The starting design was a nanobody that sat against its target, a YlxR family protein from Chloroflexota, by way of its CDR3 loop. All structures and outcomes described here are computed predictions, and none was checked by experiment.

Target sequence: MAKKGRRKHIPQRTCVVCRRIFPKREVNRIVRSPEGEVHYDPTGKAPGRGAYLCNDIACWEKAVTGNFLDRALKTKLTPAQRAALQEELERRKALPGQTSRSG

Starting nanobody: QVQLQESGGGLVQAGGSLRLSCAASGRTDSIEIAGWFRQAPGKEREFVATILWRDGSTYYTDSVKGRFTISRDNAKNTVYLQMNSLKPDDTAVYYCAADDILLGLRPNEGDYDYWGQGTQVTVSS

In silico complex, binder last:
Amino acid sequence: MAKKGRRKHIPQRTCVVCRRIFPKREVNRIVRSPEGEVHYDPTGKAPGRGAYLCNDIACWEKAVTGNFLDRALKTKLTPAQRAALQEELERRKALPGQTSRSG
Amino acid sequence: QVQLQESGGGLVQAGGSLRLSCAASGRTDSIEIAGWFRQAPGKEREFVATILWRDGSTYYTDSVKGRFTISRDNAKNTVYLQMNSLKPDDTAVYYCAADDILLGLRPNEGDYDYWGQGTQVTVSS
Repeated sequence: MAKKGRRKHIPQRTCVVCRRIFPKREVNRIVRSPEGEVHYDPTGKAPGRGAYLCNDIACWEKAVTGNFLDRALKTKLTPAQRAALQEELERRKALPGQTSRSG
Repeated sequence: QVQLQESGGGLVQAGGSLRLSCAASGRTDSIEIAGWFRQAPGKEREFVATILWRDGSTYYTDSVKGRFTISRDNAKNTVYLQMNSLKPDDTAVYYCAADDILLGLRPNEGDYDYWGQGTQVTVSS
């Protein structure tokens, strides 16, 4: 049983594609590390600057193919970094129950 | 780039008021979000308030709701924090932060590029 107590305020994040606002635990963090590496951060705690994507597959597709992440992270994604994010997108598309959210 | 300078801190008795100012200079036309953080001695820096540049929406941590008001003056490129009904627990260094991309309503410290140096607020009982 989760500890019964006063509900904590959950930080909210903007999806860089659809601009809707979500609780932090409902978004996916892409981080630019202090060293400049860009990667998907499943922990949500990696040091650096974050950009956030909701679970909508359409938002992920636009982020990987367009410049939404480049703008949000204030960097230009390398082809290798973009390819790694494409792999993460493909893993997400393969999961049962994945659906696009209407905006 | 954007530079931020806080002012207005000081010593005040409990129940009193202070108004903090955060003057922005440089490429201020790019600002999308600004906010206030605070750090009490021996504690982690914590979120206090945010204001969104485009629509003026504001968000507050629970402990300051109803007592603090964040606002901005576009002509002066200045963000304010009006602090009323101050309590000893409000004692901290207050930091202004800003960014040119809206990443969230309460972004992490790492999600803000621009920071002031801080202004001390001390609330005596």

Numbering is sequential along each chain rather than by an antibody scheme. The nanobody's Leu103 and Leu105 made backbone hydrogen bonds with target strand residues Thr14 and Gln12. Its Asp99, Asp100 and Asp113 formed salt bridges with target Lys74, and Asp99 also reached target Arg49. Nanobody Ile101 rested against target Ala72, while Arg106, Asn108 and Asp111 added hydrogen bonds.

Each round mutated the nanobody and compared the result with the baseline, the best design up to that point. Mutations were in CDR3 unless noted.

## Round 1: Asp100Glu

Asp100, salt-bridged to target Lys74, was lengthened to glutamate. The mutation was predicted to strengthen binding and entered the baseline. Glu100 kept the bridge, and nanobody Leu103 gained contact with target Arg49. The longer side chain may have reached the lysine with less strain on the loop.

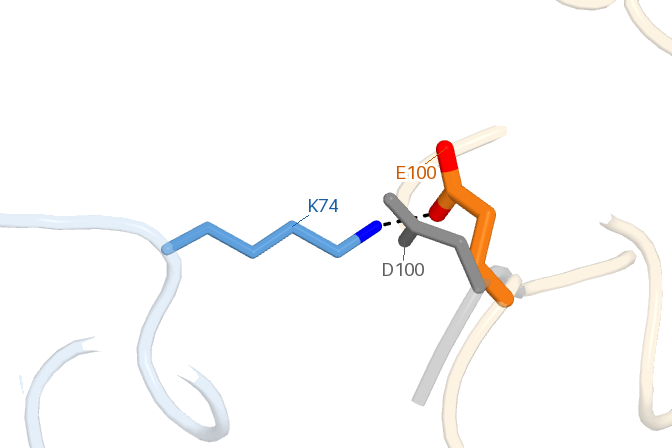
Asp100Glu beside target Lys74, with the old side chain in gray, the new one in orange and target residues in blue. Throughout, dashed lines are the polar contacts of just the one model drawn; the text counts only contacts that most of the models share.

## Round 2: Leu105Asp

Leu105 lay against target Gln12 and Ile21, besides its backbone bond to Gln12. With aspartate there, predicted binding strengthened, and this became the baseline. Asp105 gave up Ile21 but kept the Gln12 contacts and added hydrogen bonds to target His9 and the Gln12 backbone. Nanobody Leu103 traded target Arg49 for Tyr52. A short hydrogen-bond acceptor apparently suited this polar spot better than a hydrocarbon did.

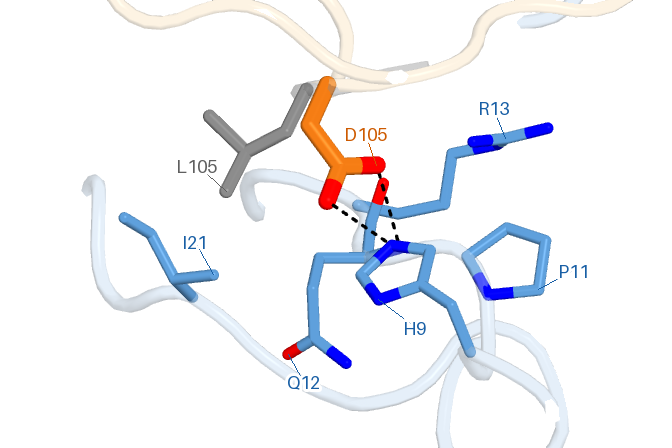
Leu105Asp with target His9, Pro11, Gln12, Arg13 and Ile21.

## Round 3: Ile101Gly and Leu103Ala

Ile101 leaned on target Ala72 and Lys74, while Leu103 touched target Tyr52 and bonded to the Thr14 backbone. Shrinking both was predicted to weaken binding greatly, so the baseline stood. The variant could not be placed reliably on the target. Lost hydrophobic surface and a more flexible backbone were plausible causes, though the two mutations could not be judged separately.

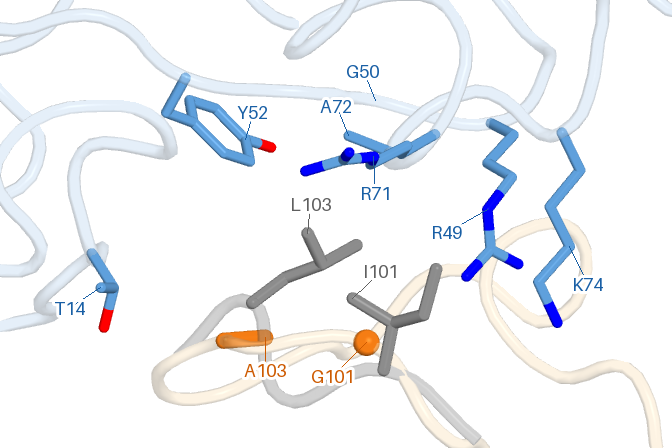
Ile101Gly and Leu103Ala near target Thr14, Tyr52, Ala72 and Lys74.

## Round 4: Arg106Gln

Arg106 hydrogen-bonded through its backbone to target Arg13. Glutamine in its place was predicted to strengthen binding and was carried forward. The same bond remained, so the contacts did not explain the gain. Removing a positive charge next to a positively charged target may have eased repulsion.

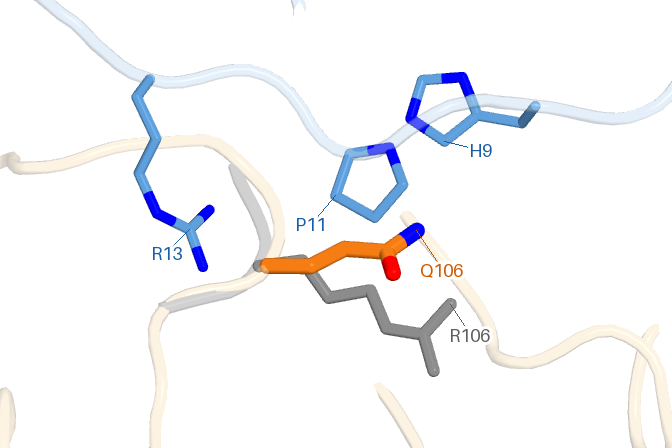
Arg106Gln with target His9, Pro11 and Arg13.

## Round 5: Glu100Ser, Leu103Arg and Asp105Glu

Glu100 paired with target Lys74, Leu103 met target Thr14 and Tyr52, and Asp105 bonded to target His9 and Gln12. Mutating all three sharply weakened predicted binding, and the variant was dropped.

Ser100 now bonded to target Arg19, Arg103 to the backbone of target Gly50 and Ala72, and Glu105 to target Arg13 by a salt bridge. However, the backbone pairing with the target strand vanished, as did nanobody Asp99's bridge to target Lys74 and Asn108's bonds to target Arg13 and Lys24. The new polar contacts apparently could not make up for a disturbed loop.

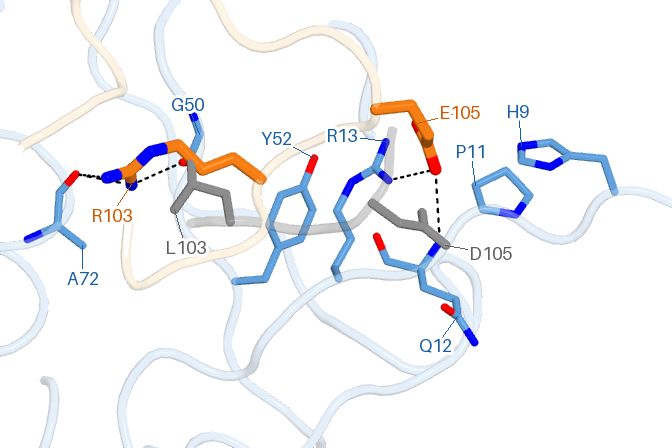
Leu103Arg and Asp105Glu among target His9, Gln12, Arg13, Gly50, Tyr52 and Ala72.

## Round 6: Asp105Leu and Pro107Thr

Asp105, bonded to target His9 and Gln12, reverted to leucine, and Pro107, which only grazed target Arg13, became threonine. The prediction was for much weaker binding, and neither mutation was kept. No trustworthy binding arrangement emerged. The reversion undid the gain of round 2, and losing proline's rigid ring may have loosened the loop as well.

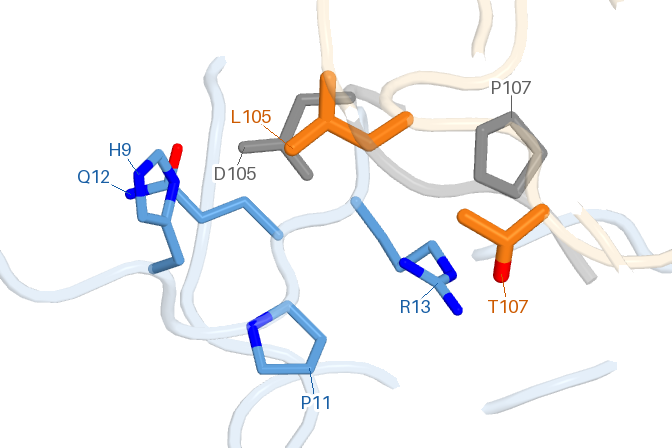
Asp105Leu and Pro107Thr with target His9, Pro11, Gln12 and Arg13.

## Round 7: Asp111Ala

Asp111 bonded through its backbone to target Arg49 and through its side chain to target Tyr52 and the Gly50 backbone. Alanine alone was predicted to weaken binding severely and was rejected. The nanobody's position became uncertain. A methyl group cannot accept hydrogen bonds, which suggested that the carboxylate had anchored this stretch of CDR3.

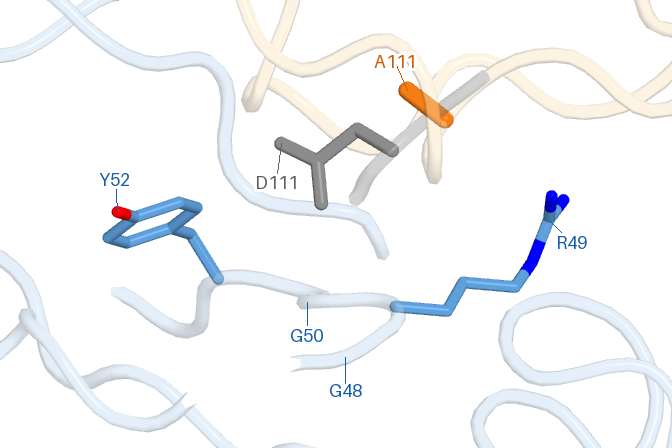
Asp111Ala with target Gly48, Arg49, Gly50 and Tyr52.

## Round 8: Ile33Val and Asn108Glu

Ile33, in CDR1, had no lasting contact with the target, whereas Asn108 hydrogen-bonded to target Arg13 and Lys24. Together the mutations were predicted to strengthen binding, and both joined the baseline. Glu108 turned those hydrogen bonds into salt bridges, and nanobody Leu103 gained contact with target Val16 and Ala51. An acid between basic residues offered a natural explanation, but Val33, though still out of contact, could have contributed indirectly.

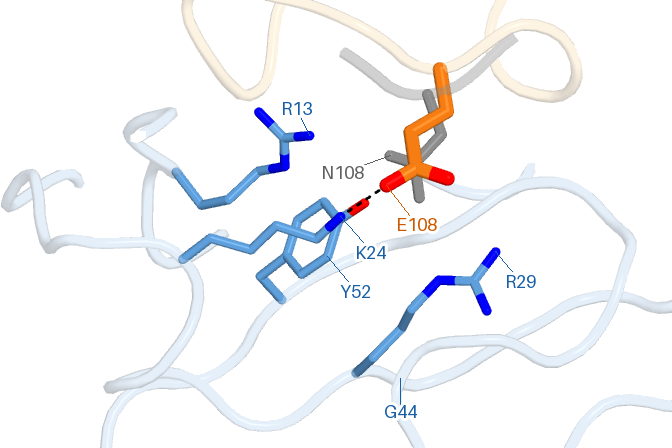
Asn108Glu with target Arg13, Lys24, Arg29 and Tyr52.

## Round 9: Asp99Asn and Asp111Glu

Asp99 bridged target Arg49 and Lys74, and Asp111 bonded to target Arg49 and Gly50. Neutralizing the first and lengthening the second left predicted binding far weaker, so the baseline was retained.

Asn99 merely brushed target Arg49. Glu111 kept the Gly50 bond, gained a salt bridge to target Arg29 and bonded to target Tyr52, yet nanobody Leu103 lost its contacts with target Val16, Ala51 and Tyr52. The missing charge, a loop displaced by the longer acid, or both could have been responsible.

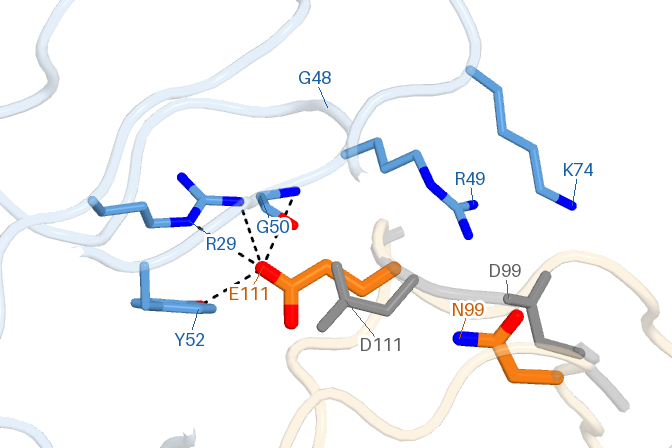
Asp99Asn and Asp111Glu with target Arg29, Arg49, Gly50, Tyr52 and Lys74.

## Round 10: Glu108Tyr and Asp113Leu

Glu108 formed salt bridges with target Arg13 and Lys24, and Asp113 with target Arg49 and Lys74. Their replacement was predicted to weaken binding by a wide margin and was discarded. The model found no dependable fit. Neither new side chain carried a charge, so both basic patches presumably lost a partner at once.

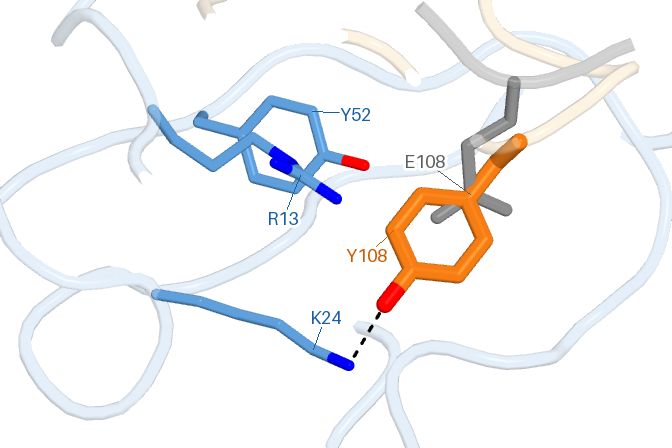
Glu108Tyr with target Arg13, Lys24 and Tyr52.

## Round 11: Tyr59Phe

Tyr59, in CDR2, rested against target His9. Removing its hydroxyl left predicted binding essentially unchanged, and the baseline kept tyrosine. Phe59 touched the histidine only lightly, suggesting that neither the hydroxyl nor close contact here mattered much.

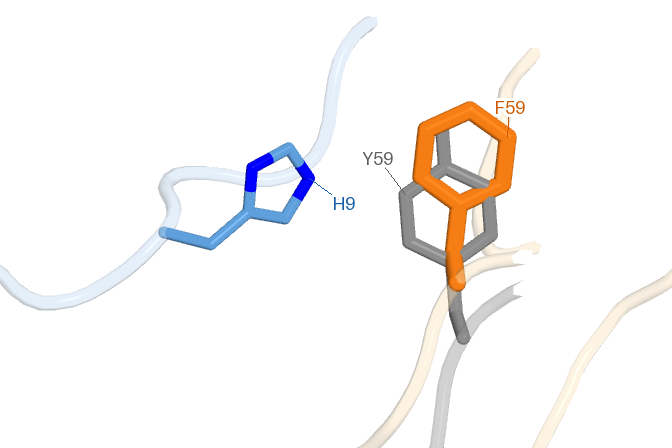
Tyr59Phe beside target His9.

## Round 12: Ile101Met

Ile101, lying against target Ala72 and Lys74, became methionine. Binding was predicted to weaken markedly, and isoleucine stayed. Met101 kept only the Ala72 contact, while nanobody Leu103 lost target Val16 and Ala51. Both side chains are hydrophobic, so shape was the likelier issue: branched isoleucine may have braced the loop in a way that flexible methionine could not.

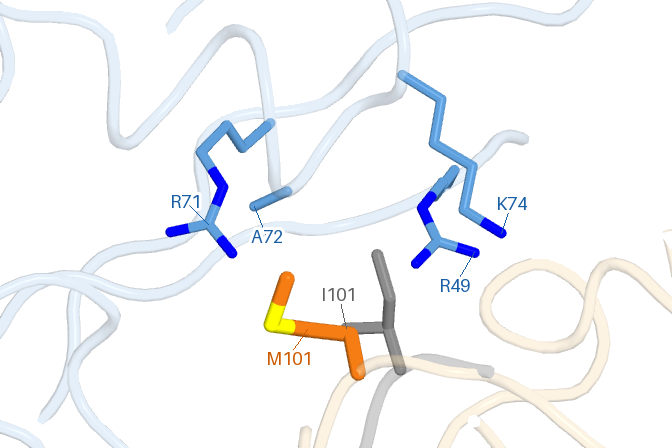
Ile101Met with target Arg49, Arg71, Ala72 and Lys74.

## Round 13: Gly110Ser and Asp111Trp

Gly110 skimmed target Gly48 and Arg49, next to Asp111 and its bonds to target Arg49 and Gly50. Enlarging both brought a steep fall in predicted binding, and the pair was set aside. No convincing complex was modelled. Tryptophan removed the carboxylate, as alanine had in round 7, and added bulk. Serine's share was unknown.

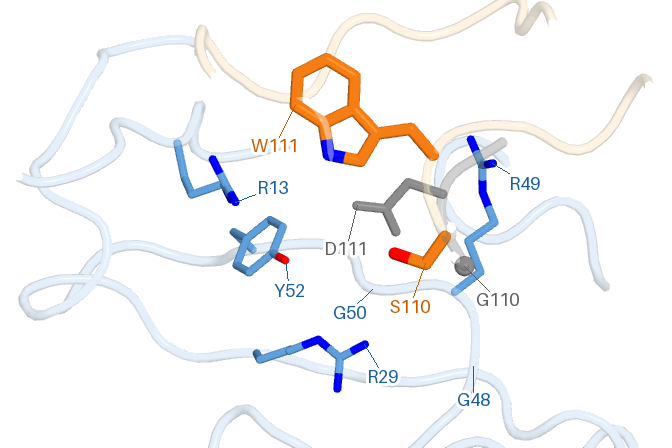
Gly110Ser and Asp111Trp near target Gly48, Arg49, Gly50 and Tyr52.

## Round 14: Leu103Asp

Leu103 nestled against target Val16, Ala51 and Tyr52 while pairing with the Thr14 backbone. Aspartate was predicted to weaken binding drastically and was not adopted. The variant had no well-defined position on the target. Although acids had helped elsewhere, this patch was largely nonpolar, and burying a charge there was probably costly.

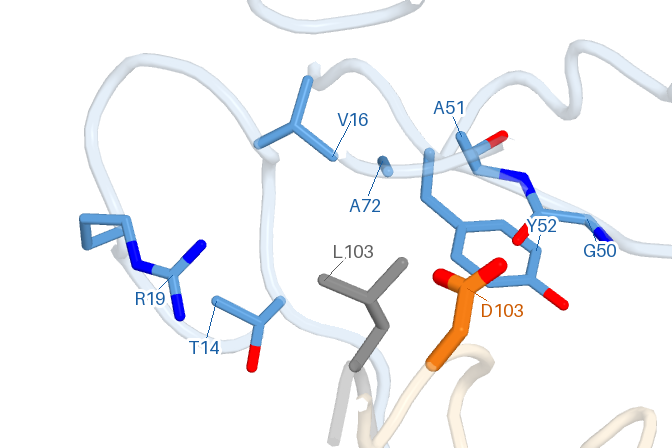
Leu103Asp, overlaid on the baseline's pose, with target Thr14, Val16, Ala51 and Tyr52.

## Round 15: Glu32Lys, Leu102Asn and Glu108Asp

Glu32, in CDR1, made no persistent target contact, Leu102 just reached target Arg19, and Glu108 bridged target Arg13 and Lys24. The combination was predicted to strengthen binding and became the baseline. Lys32 remained out of contact, Asn102 remained marginal, and Asp108 kept the salt bridges. The contacts therefore gave no clear reason for the gain, and no single mutation could be credited.

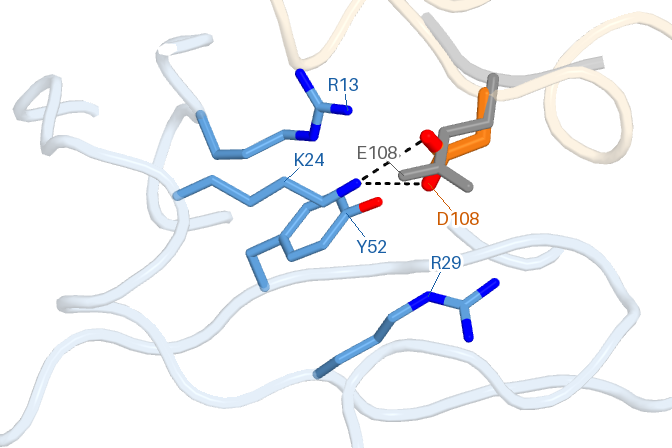
Glu108Asp with target Arg13, Lys24, Arg29 and Tyr52.

## Round 16: Tyr112Ser

Tyr112 had only glancing contact with target Arg49. Serine weakened predicted binding, so tyrosine was kept. Ser112 still grazed the arginine, but elsewhere nanobody Tyr59 lost target His9 and nanobody Asp105 lost a contact it had acquired with target Pro11. The aromatic ring may have supported the loop's shape more than it engaged the target.

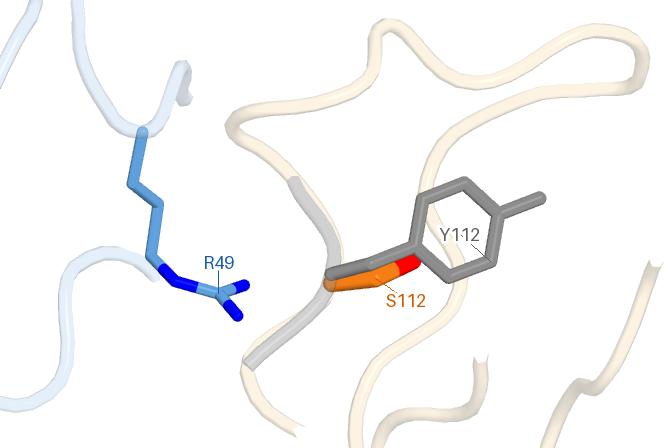
Tyr112Ser beside target Arg49.

## Round 17: Leu103Ala, Gly110Leu and Tyr112Arg

Leu103 contacted target Thr14, Val16 and Tyr52. Gly110 and Tyr112 lay at the fringe of target Arg49, with Gly110 also near target Gly48. Much weaker binding was predicted for the triple mutant, leaving the baseline in place. Its placement was unreliable. Lost hydrophobic contact, crowding at position 110 and a positive charge near the target's arginine were all possible causes.

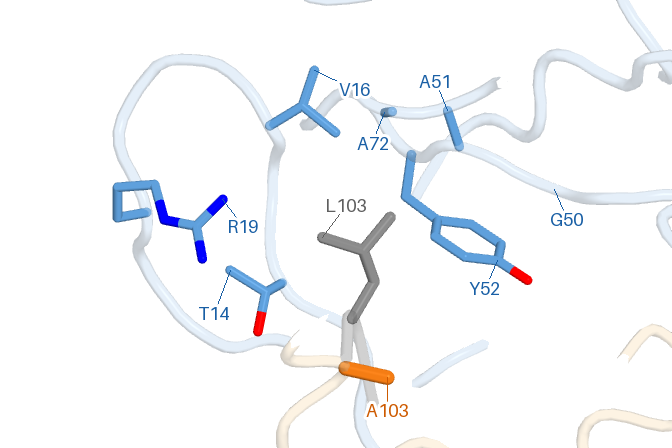
Leu103Ala, overlaid on the baseline's pose, with target Thr14, Val16, Ala51 and Tyr52.

## Round 18: Gln106Val, Asp108Leu and Tyr112Ser

Gln106 bonded through its backbone to target Arg13, Asp108 bridged target Arg13 and Lys24, and Tyr112 brushed target Arg49. These mutations were predicted to weaken binding substantially and were not carried forward. The model could not settle on a complex. Tyr112Ser had already been unfavorable alone, and leucine's inability to form salt bridges probably added to the loss, while valine's effect was unresolved.

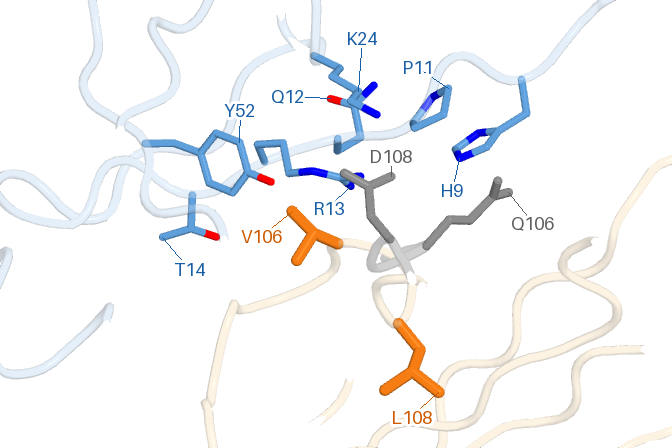
Gln106Val and Asp108Leu, overlaid on the baseline's pose, with target Gln12, Arg13, Lys24 and Tyr52.

## The resulting design and what the target favors

The best design overall came from round 15. It differed from the start by Glu32Lys, Ile33Val, Asp100Glu, Leu102Asn, Leu105Asp, Arg106Gln and Asn108Asp. Its interface was modelled with confidence, and it was predicted to bind far more strongly than the starting nanobody.

Final nanobody: QVQLQESGGGLVQAGGSLRLSCAASGRTDSIKVAGWFRQAPGKEREFVATILWRDGSTYYTDSVKGRFTISRDNAKNTVYLQMNSLKPDDTAVYYCAADEINLGDQPDEGDYDYWGQGTQVTVSS

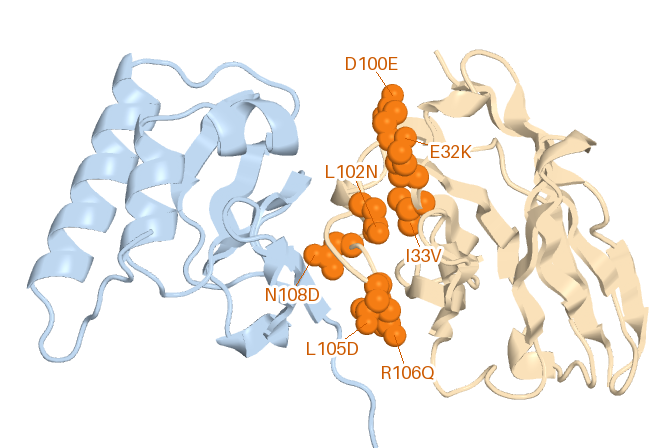
The whole final complex, with the target in pale blue, the nanobody in pale orange and side chains that differ from the start as orange spheres.

The predictions favored an acidic CDR3 facing the target's basic surface. Nanobody Asp99, Glu100 and Asp113 gathered around target Arg49 and Lys74, and either aspartate or glutamate at position 108 bridged target Arg13 and Lys24. Aspartate was preferred at nanobody position 105, bonding to target His9 and Gln12, and at 111, bonding to the target Gly50 backbone. Neutral glutamine did better than arginine at 106.

Among these charges, the predictions favored branched hydrophobic side chains: nanobody Ile101 against target Ala72 and Lys74, and Leu103 against target Val16 and Tyr52. The backbone at nanobody positions 103 and 105 paired with the target strand, and Tyr112 appeared to support the loop.

The clearest things to avoid, each predicted to weaken binding on its own, were methionine at nanobody position 101, aspartate at 103, alanine at 111 and serine at 112. Variants that removed the acids at 99, 100, 108 or 113 also fared poorly, though always alongside other mutations. Overall, the models favored adding negative charge where a basic or polar partner lay within reach, while preserving the hydrophobic contacts and backbone pairing that seemed to hold the loop in place.